# Reading the F77 Face of NapD: Worked Questions on a Helical Minibinder

F77 is the residue to find first on this target. It is a large aromatic side chain on a strand of the chaperone NapD from Corallincola, a protein that in bacteria helps mature the periplasmic nitrate reductase. Around it lie three kinds of surface: greasy strand residues (I9, V13, V46, V76), an acidic corner (E3, D81), and a polar edge (Q37, G38, N40, T42, K44).

Target, NapD: MSEPDIVHISSLVVHFKPEFLTPISAALTNIHGLEIQGHNDTGKMVVTLETATEHPVLDAIRDINELPGVLNTSLVFHQIDDASAQEESLPVTVNVGEEAL

The binder is a 92-residue helical minibinder. Its helix 2 covers most of the site, and helix 1 runs along the F77 side.

Starting binder, the first baseline: SLAEALAARIRELRRAATEFTRAYRRYRRRHPGAGSAPLRRFLRMTLIAIAYARIALDDNEDDDENLERKIEALQRTIDNLRRQIRWLRANQ

A model of the two together, with the target as the first chain:
């Protein structure tokens, strides 16, 4: 089996001060399972995170929020793939915002 | 409005992604050789698309032509997921 049985796949939007792009990007490369997908000129960055459990997702959000220049980090979509799970073990998508996306 | 239409597509894409995950899991249970890569690739693509669409809504800087293009791109993704769900259910 070349694939792990359980993967948490998440997307985050990082809102940041644009002048901090370089140091934020550098710090993000230290987070396992994280890929920077891109950013725009209003200081929004899309990041994906693939982890074995939920703890690293929560830890990543906290750590990113503490980086100088980061204004906030939003969990946009989170899905769990459990290759060992029965049909009724459905992934629960959690939206961090109060409103449905 | 076009902004409301984009928001509706985001919601539909999230629902379609959840349905796809369920359908793929049922299919994979009966076809263990299918593996996890196809599901995880679709999920990654979908998560990225939703995040960019969310940014576009929040920034509110697109003209109508750009919004229409983004709505159509999301609709194509939704249609592709729905077609794949139908295939998975039919081929369980």
């Amino acid at each position: 089996m070349s694939e792990p049985d359980i993967v948490h796949i998440s997307s985050l939007v990082v809102h940041f001060k644009p002048e901090f792009l370089t140091p934020i990007s550098a710090a993000l490369t230290n987070i396992h399972g994280l890929e920077i997908q891109g950013h725009n000129d209003t200081g929004k960055m899309v990041v994906t995170l693939e982890t074995a459990t939920e703890h690293p997702v929560l830890d990543a959000i906290r750590d990113i929020n503490e980086l100088p220049g980061v204004l906030n980090t939003s969990l946009v979509f989170h899905q769990i793939d459990d290759a060992s799970a029965q049909e009724e073990s459905l992934p629960v998508t959690v939206n961090v915002g109060e409103e449905a996306l | 409005s076009l902004a409301e239409a984009l928001a509706a597509r985001i919601r539909e894409l999230r629902r379609a992604a959840t349905e796809f995950t369920r359908a793929y899991r049922r299919y994979r249970r009966r076809h263990p050789g299918a593996g996890s890569a196809p599901l995880r690739r679709f999920l990654r693509m979908t998560l990225i698309a939703i995040a960019y669409a969310r940014i576009a809504l929040d920034d509110n800087e697109d003209d109508d032509e750009n919004l229409e293009r983004k709505i159509e791109a999301l609709q194509r993704t939704i249609d592709n997921l729905r077609r794949q769900i139908r295939w998975l259910r039919a081929n369980q």

In the starting model, binder L47 and I50 pack on F77, A51 sits on V46 and V76, R40 forms salt bridges with E3 and D81, and D59 pairs with K44. All structures and binding outcomes here are computed by a model that judges the interface; none is measured. Each mutant is compared with the baseline of the moment, which changes only when a mutant is predicted to bind better.

## The E3 corner and the central strands

Is A37→M, at the start of binder helix 2, an upgrade over the baseline for binding?

Prediction: No, it's a sideways move, and the baseline stays. A37 only grazes the target's E3, while M37 packs against it. The pose shifts, and D59 loses its packing on T42. An acidic residue probably gives a greasy side chain little to gain from.

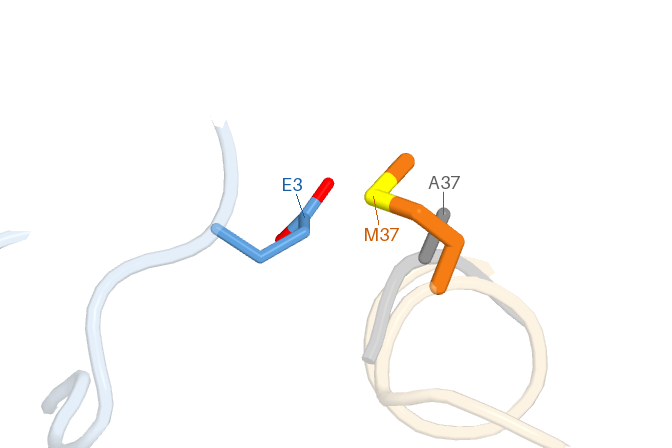
A37→M beside the target's E3, with the old side chain gray, the new one orange and the target blue. In every panel, a dashed line is a polar contact in that particular model; the description keeps to bonds found in a majority of the models.

Does the mutant combining R11→L, R28→H and A51→H represent an improvement in binding to the target?

Prediction: No, a large regression; the baseline stays. Beforehand, R11 packs on L101, R28 pairs with D81, and A51 rests on V46 and V76. The mutant's pose is too uncertain to read new contacts from. Histidine is bigger and more polar than alanine, which may suit the two valines poorly, but the three substitutions can't be separated.

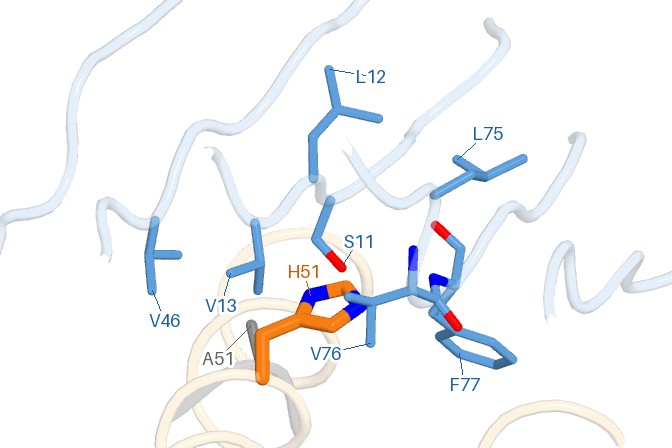
A51→H laid onto the earlier pose, near S11, L12, V13, V46, L75, V76 and F77.

Say whether R11→F, L47→H and A51→I, made together, hurt or help the binder's binding to the target.

Prediction: They hurt, by a wide margin, so the baseline stays. F11 loses L101. H47 gains a hydrogen bond to Q79 but gives up I9, and I51 keeps both valines and adds F77. Meanwhile R14 loses its hydrogen bond to the backbone of V76, and A17 no longer packs on F77. Extra grease at position 51 evidently doesn't make up for the rest, though no single culprit can be named.

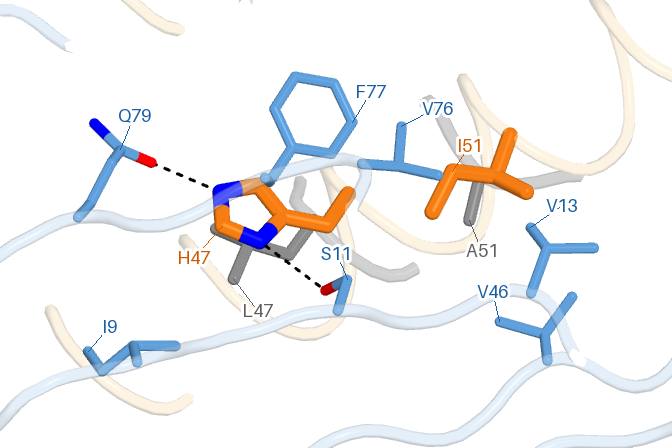
L47→H and A51→I near I9, S11, V13, V46, V76, F77 and Q79.

## The S36 loop and the Q37–G38 edge

If we make S36→L, in the loop before helix 2, together with I50→A, do we lose affinity?

Prediction: Yes, affinity falls, and the baseline stays. L36 packs on E3 and A83, and its backbone hydrogen-bonds to E3. A50, however, is too small to keep I50's packing on F77, and R40 loses its hydrogen bond to the backbone of P4. The lost contacts plausibly outweigh the new ones, but the pair doesn't show which substitution costs more.

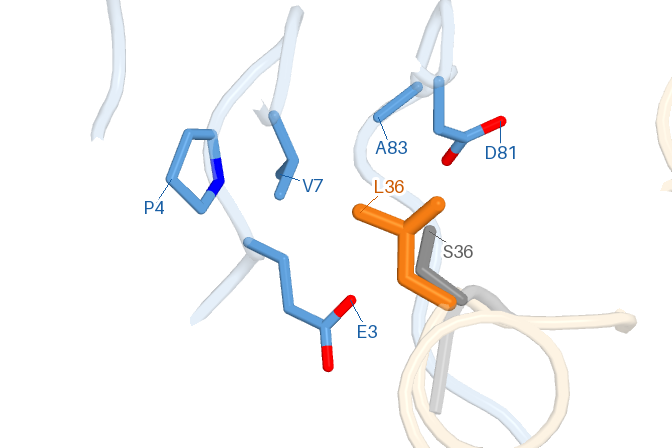
S36→L near E3, P4, V7, D81 and A83, with the old binder laid onto the new pose.

Kindly let me know what you would expect Y52→E, on helix 2, to do to the strength of binding, if anything.

Prediction: Probably weaken it; the baseline stays. Y52 hydrogen-bonds to the backbone of Q37 and G38 and packs on V46. E52 has neither hydrogen bond and only brushes V46. A charged side chain can't replace an aromatic ring against valine, which is the likely reason.

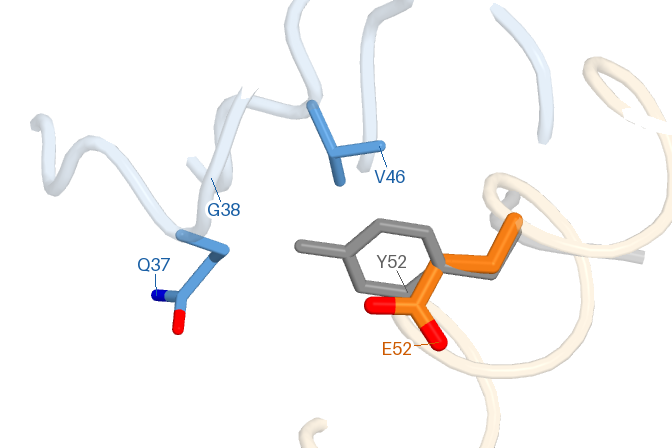
Y52→E near Q37, G38 and V46.

## Helix 2 over V46, and the loop again

We would like to know, if possible, whether the mutant carrying R44→K and A51→M should be considered a downgrade from the baseline.

Prediction: Yes, a steep downgrade, so the baseline stays. K44 on the binder keeps the salt bridge with E50 and adds one with E35, and M51 reaches S11, L12 and V13 as well as both valines. Yet A17 loses F77, and L47 loses I9 and S10. The longer side chain at 51 may displace its neighbors, though R44→K changes alongside it.

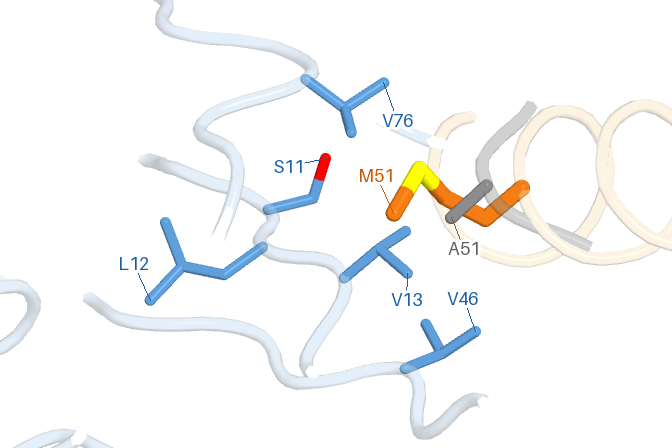
A51→M near S11, L12, V13, V46 and V76.

Is S36→V, alone this time, an upgrade over the baseline for binding?

Prediction: No, it's a downgrade, and the baseline stays. V36 merely grazes V7. As the pose shifts, R14 loses the V76 backbone, R40 loses the P4 backbone, and A17 loses F77. These losses at a distance are the likelier explanation, since position 36 itself makes little contact either way.

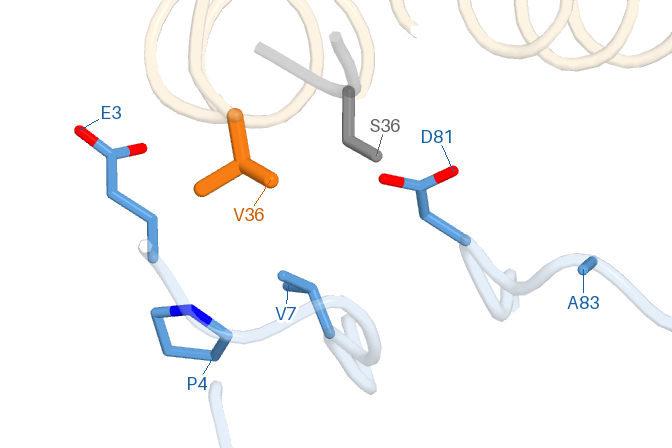
S36→V near E3, P4, V7, D81 and A83.

Does the S36→Y mutant represent an improvement in binding to the target?

Prediction: No; binding is neither better nor worse, and the baseline stays. Y36 packs on D81 and D82, and R44 gains a salt bridge with E35. In exchange, R28 loses its salt bridge with D81, and R40 loses both the P4 backbone and V7. Gains and losses seem to cancel.

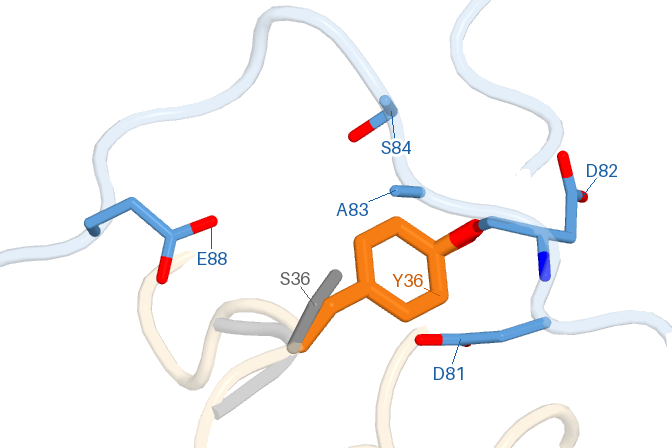
S36→Y near D81, D82, A83, S84 and E88, with the old binder laid onto the new pose.

## Both ends of the site, and the V76 backbone

Say whether R11→E, L39→K and D59→N, made together, hurt or help the binder's binding to the target.

Prediction: They hurt badly; the baseline stays. K39 gains a salt bridge with D81, but R28 loses its own with the same residue. N59, having no charge, can't pair with the target's K44, and it also drops N40 and T42. E11 loses L101. The loss of D59's contacts is a reasonable suspect, not a proven one.

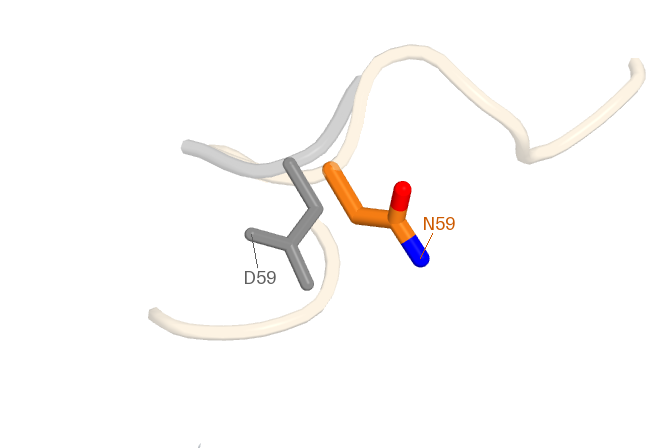
D59→N, with the old binder laid onto the new pose and no target residue close enough to be drawn.

If we make R14→V and R29→N on helix 1, with L39→K on helix 2, do we lose affinity?

Prediction: Yes, affinity falls a long way, and the baseline stays. V14 still packs on F77 and adds V94, but valine's side chain can't hydrogen-bond, so R14's link to the V76 backbone disappears. K39 again pairs with D81, and N29 touches nothing. The lost hydrogen bond probably matters, but its share is unclear.

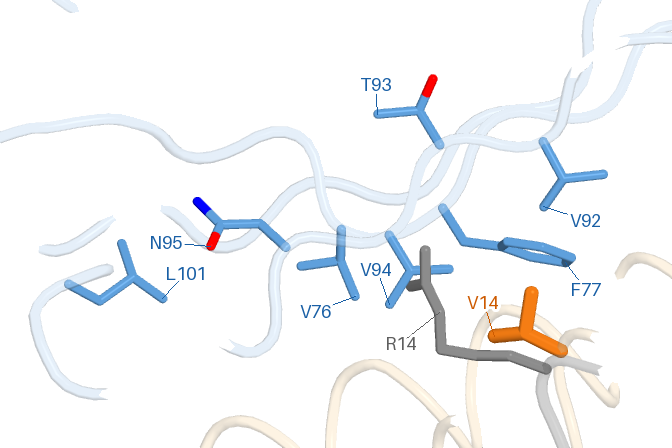
R14→V near V76, F77, V92, T93, V94, N95 and L101.

Kindly let me know what you would expect R14→L, by itself, to do to the strength of binding, if anything.

Prediction: Probably weaken it; the baseline stays. L14 packs on F77 and V94, yet it too lacks the hydrogen bond to the V76 backbone, and A17 and I50 both come away from F77. With only one substitution made, this points to a polar side chain being useful at position 14.

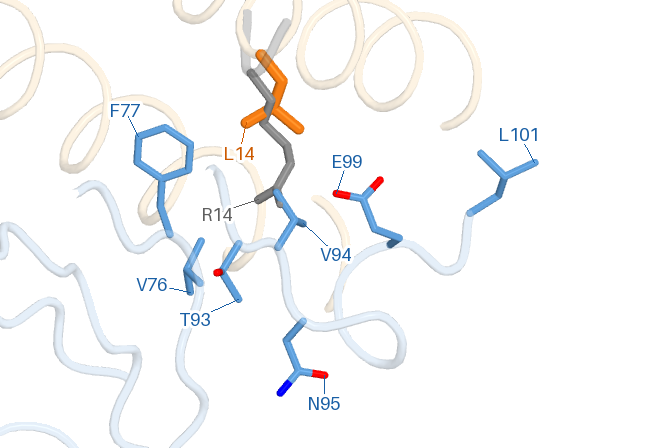
R14→L near V76, F77, T93, V94, N95, E99 and L101.

## Helix 3 and the I9–S11 strand

We would like to know, if possible, whether the mutant with H31→N, in the loop after helix 1, and Q84→K, on helix 3, should be considered a downgrade from the baseline.

Prediction: No, an upgrade, and it becomes the new baseline. Neither position touches the target before or after. The pose shifts, but the contacts don't explain the gain.

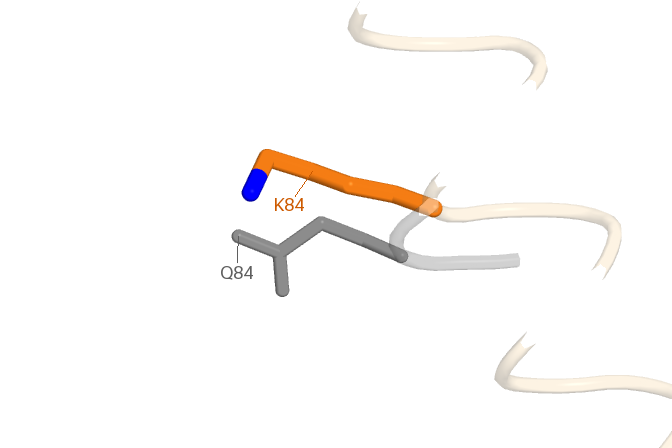
Q84→K, with no target residue close enough to be drawn.

Is the combination A37→E, L47→F and I48→A an upgrade over the baseline for binding?

Prediction: No, it's a severe downgrade; the baseline stays. F47 holds I9 and F77 but loses its packing on S10 and S11. A48, being smaller, keeps Q37 and loses T48. E37 puts a negative charge near the acidic E3 and makes no steady contact. R14 also loses the V76 backbone. Any of these could contribute.

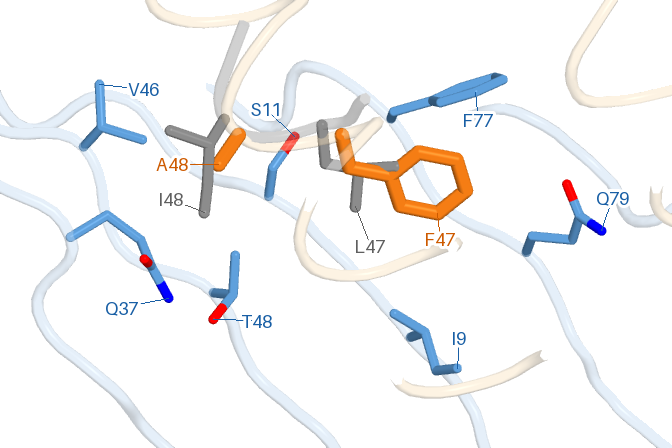
L47→F and I48→A near I9, S11, Q37, V46, T48, F77 and Q79.

Does the mutant with T18→A, R29→E and R44→L represent an improvement in binding to the target?

Prediction: No, a large regression, and the baseline stays. A18 can't make T18's hydrogen bond to Q79. L44 packs on I9, T48 and E50 but has no charge to pair with E50. R40 takes over that salt bridge and gives up the one with E3. Losing a positive charge among acidic residues likely hurts, though three changes are mixed here.

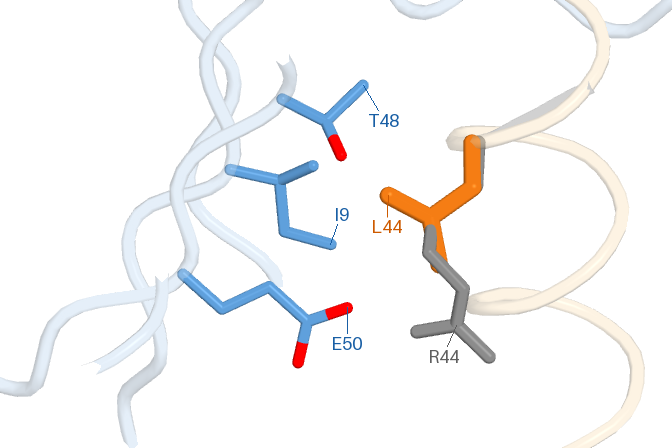
R44→L near I9, T48 and E50, with the old binder laid onto the new pose.

Say whether A17→G and A51→P, made together, hurt or help the binder's binding to the target.

Prediction: They hurt, and heavily; the baseline stays. P51 keeps V46 and V76 and even adds S11, while G17 loses F77. R40 also loses its salt bridge with E3. Because proline generally disrupts helices, it is a likely problem within helix 2, but A17→G may share the blame.

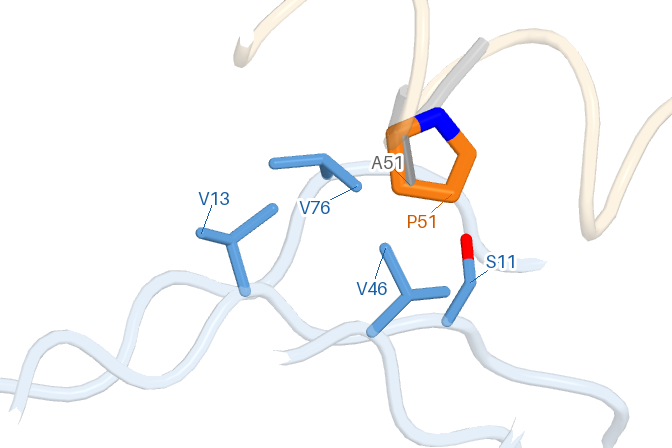
A51→P near S11, V13, V46 and V76.

If we make L47→F, I55→E and D59→E, do we lose affinity?

Prediction: Yes, affinity drops sharply, and the baseline stays. The modelled pose is too uncertain to compare contacts. Beforehand, I55 packs on V13 and K44, and a charged glutamate is a poor substitute against valine. D59→E keeps the negative charge, so charge alone doesn't account for the result.

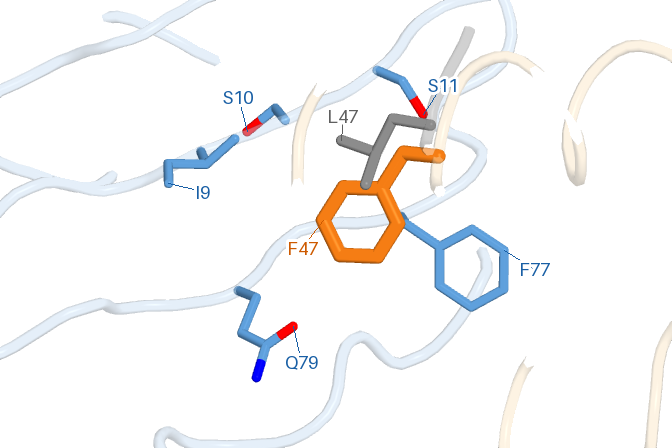
L47→F near I9, S10, S11, F77 and Q79.

Kindly let me know what you would expect L47→G, in the middle of helix 2, to do to the strength of binding, if anything.

Prediction: Probably strengthen it, and the mutant becomes the new baseline. This is surprising on paper: G47 gives up all of L47's packing on I9, S10, S11 and F77, keeping only its backbone hydrogen bond to S11. But L43 and T46 now pack on F77, and I50 reaches V76. Removing the bulk may let these neighbors settle closer.

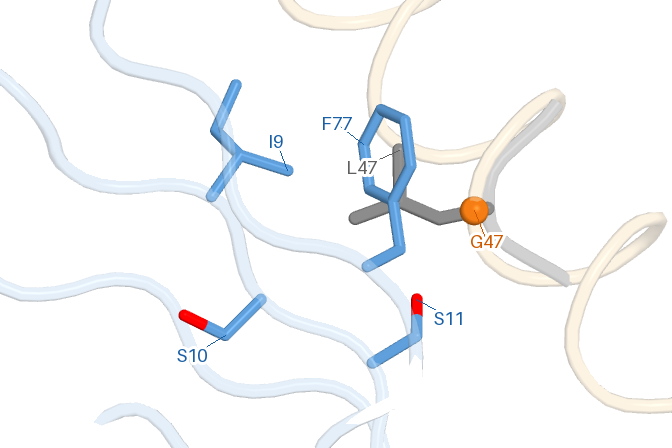
L47→G near I9, S10, S11 and F77.

## Helix 1 and the D81 contact

We would like to know, if possible, whether the mutant with R14→N, R26→N and L39→F should be considered a downgrade from the baseline.

Prediction: No, an upgrade, and it becomes the new baseline. N14, shorter and uncharged but still polar, keeps the hydrogen bond to the V76 backbone. F39 packs on D81 as L39 did, and position 26 touches nothing in either version. D59 regains T42, while R40 loses the D5 backbone. The contacts barely change, so they don't say which substitution helps.

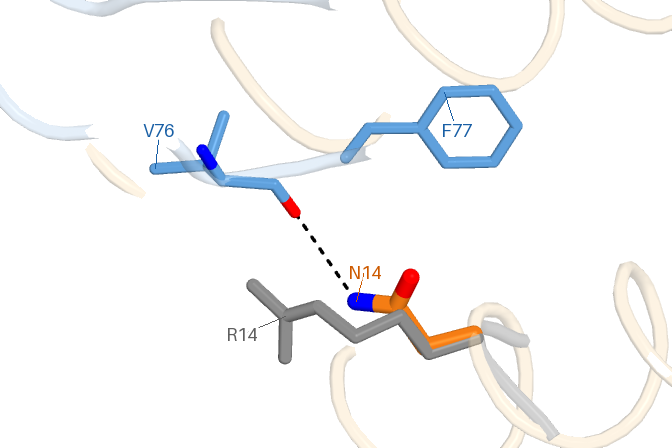
R14→N near V76 and F77, with the old binder laid onto the new pose.

Is A23→P, on helix 1, an upgrade over the baseline for binding?

Prediction: No, it's a marked downgrade; the baseline stays. Position 23 never touches the target, so no direct contact is lost. Proline within a helix tends to disturb it, and the pose does shift, so the damage is probably to the binder's own shape.

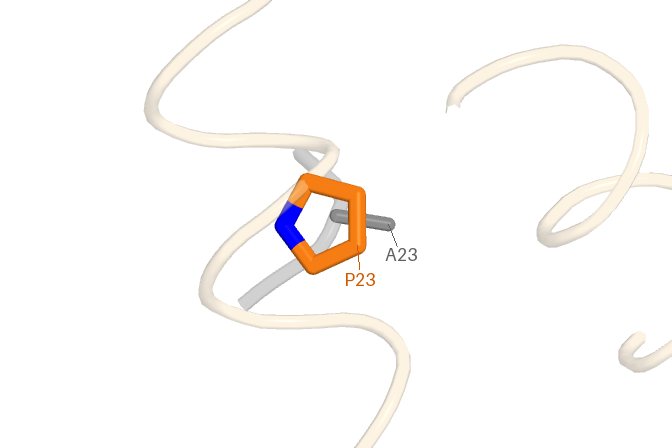
A23→P, with the old binder laid onto the new pose and no target residue close enough to be drawn.

The best design overall is therefore the baseline carrying H31→N, Q84→K, L47→G, R14→N, R26→N and L39→F. It is predicted to bind far better than the starting binder.

Final binder: SLAEALAARIRELNRAATEFTRAYRNYRRRNPGAGSAPFRRFLRMTGIAIAYARIALDDNEDDDENLERKIEALQRTIDNLRRKIRWLRANQ

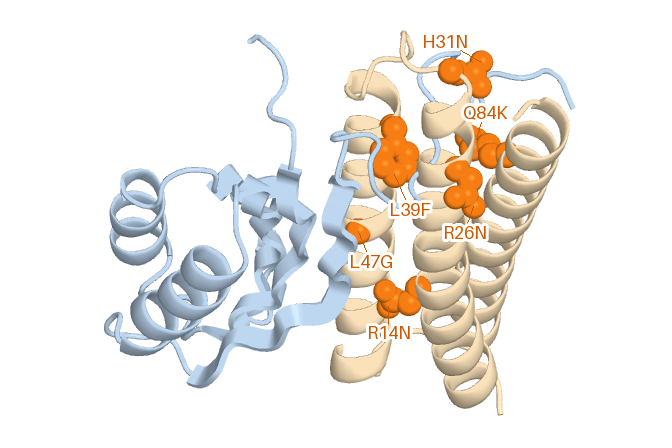
The whole final complex, with the target pale blue, the binder pale orange, and side chains that differ from the start shown as orange spheres.

## What this target wants from a binder

The predictions favor a helix 2 that meets F77 and its neighboring strands with well-spaced greasy residues. In the final model, L43, T46 and I50 cover F77, while G47 leaves room between them. At position 47, glycine alone helps; histidine and phenylalanine appear only in mutants that fare much worse, always with other changes. Position 51 seems to want a small alanine over V46: histidine, isoleucine, methionine and proline all coincide with large losses, though never alone.

At the polar edge, Y52 is worth keeping for the Q37 backbone and V46, as its solo replacement by glutamate shows. I55 packs on V13 and K44, and D59 answers K44's charge; their replacements fare badly, but only in company.

The acidic residues call for positive charge. R40 meets D81 and R44 meets E50. R40 is never varied, and R44 only in combinations, so their value is inferred from contacts. More charge isn't automatically better: lysine at 39 pairs with D81, yet both mutants containing it do much worse.

On helix 1, position 14 favors a polar side chain that can hydrogen-bond to the V76 backbone. Leucine alone weakens predicted binding, valine does poorly in a combination, and asparagine sits in the best design.

What to avoid is proline inside the helices, greasy replacements at position 14, and added bulk at position 51. Loop position 36 offers no gain in any version tried. Finally, H31→N with Q84→K is a reminder that some predicted gains arise away from the interface, for reasons the contacts don't reveal.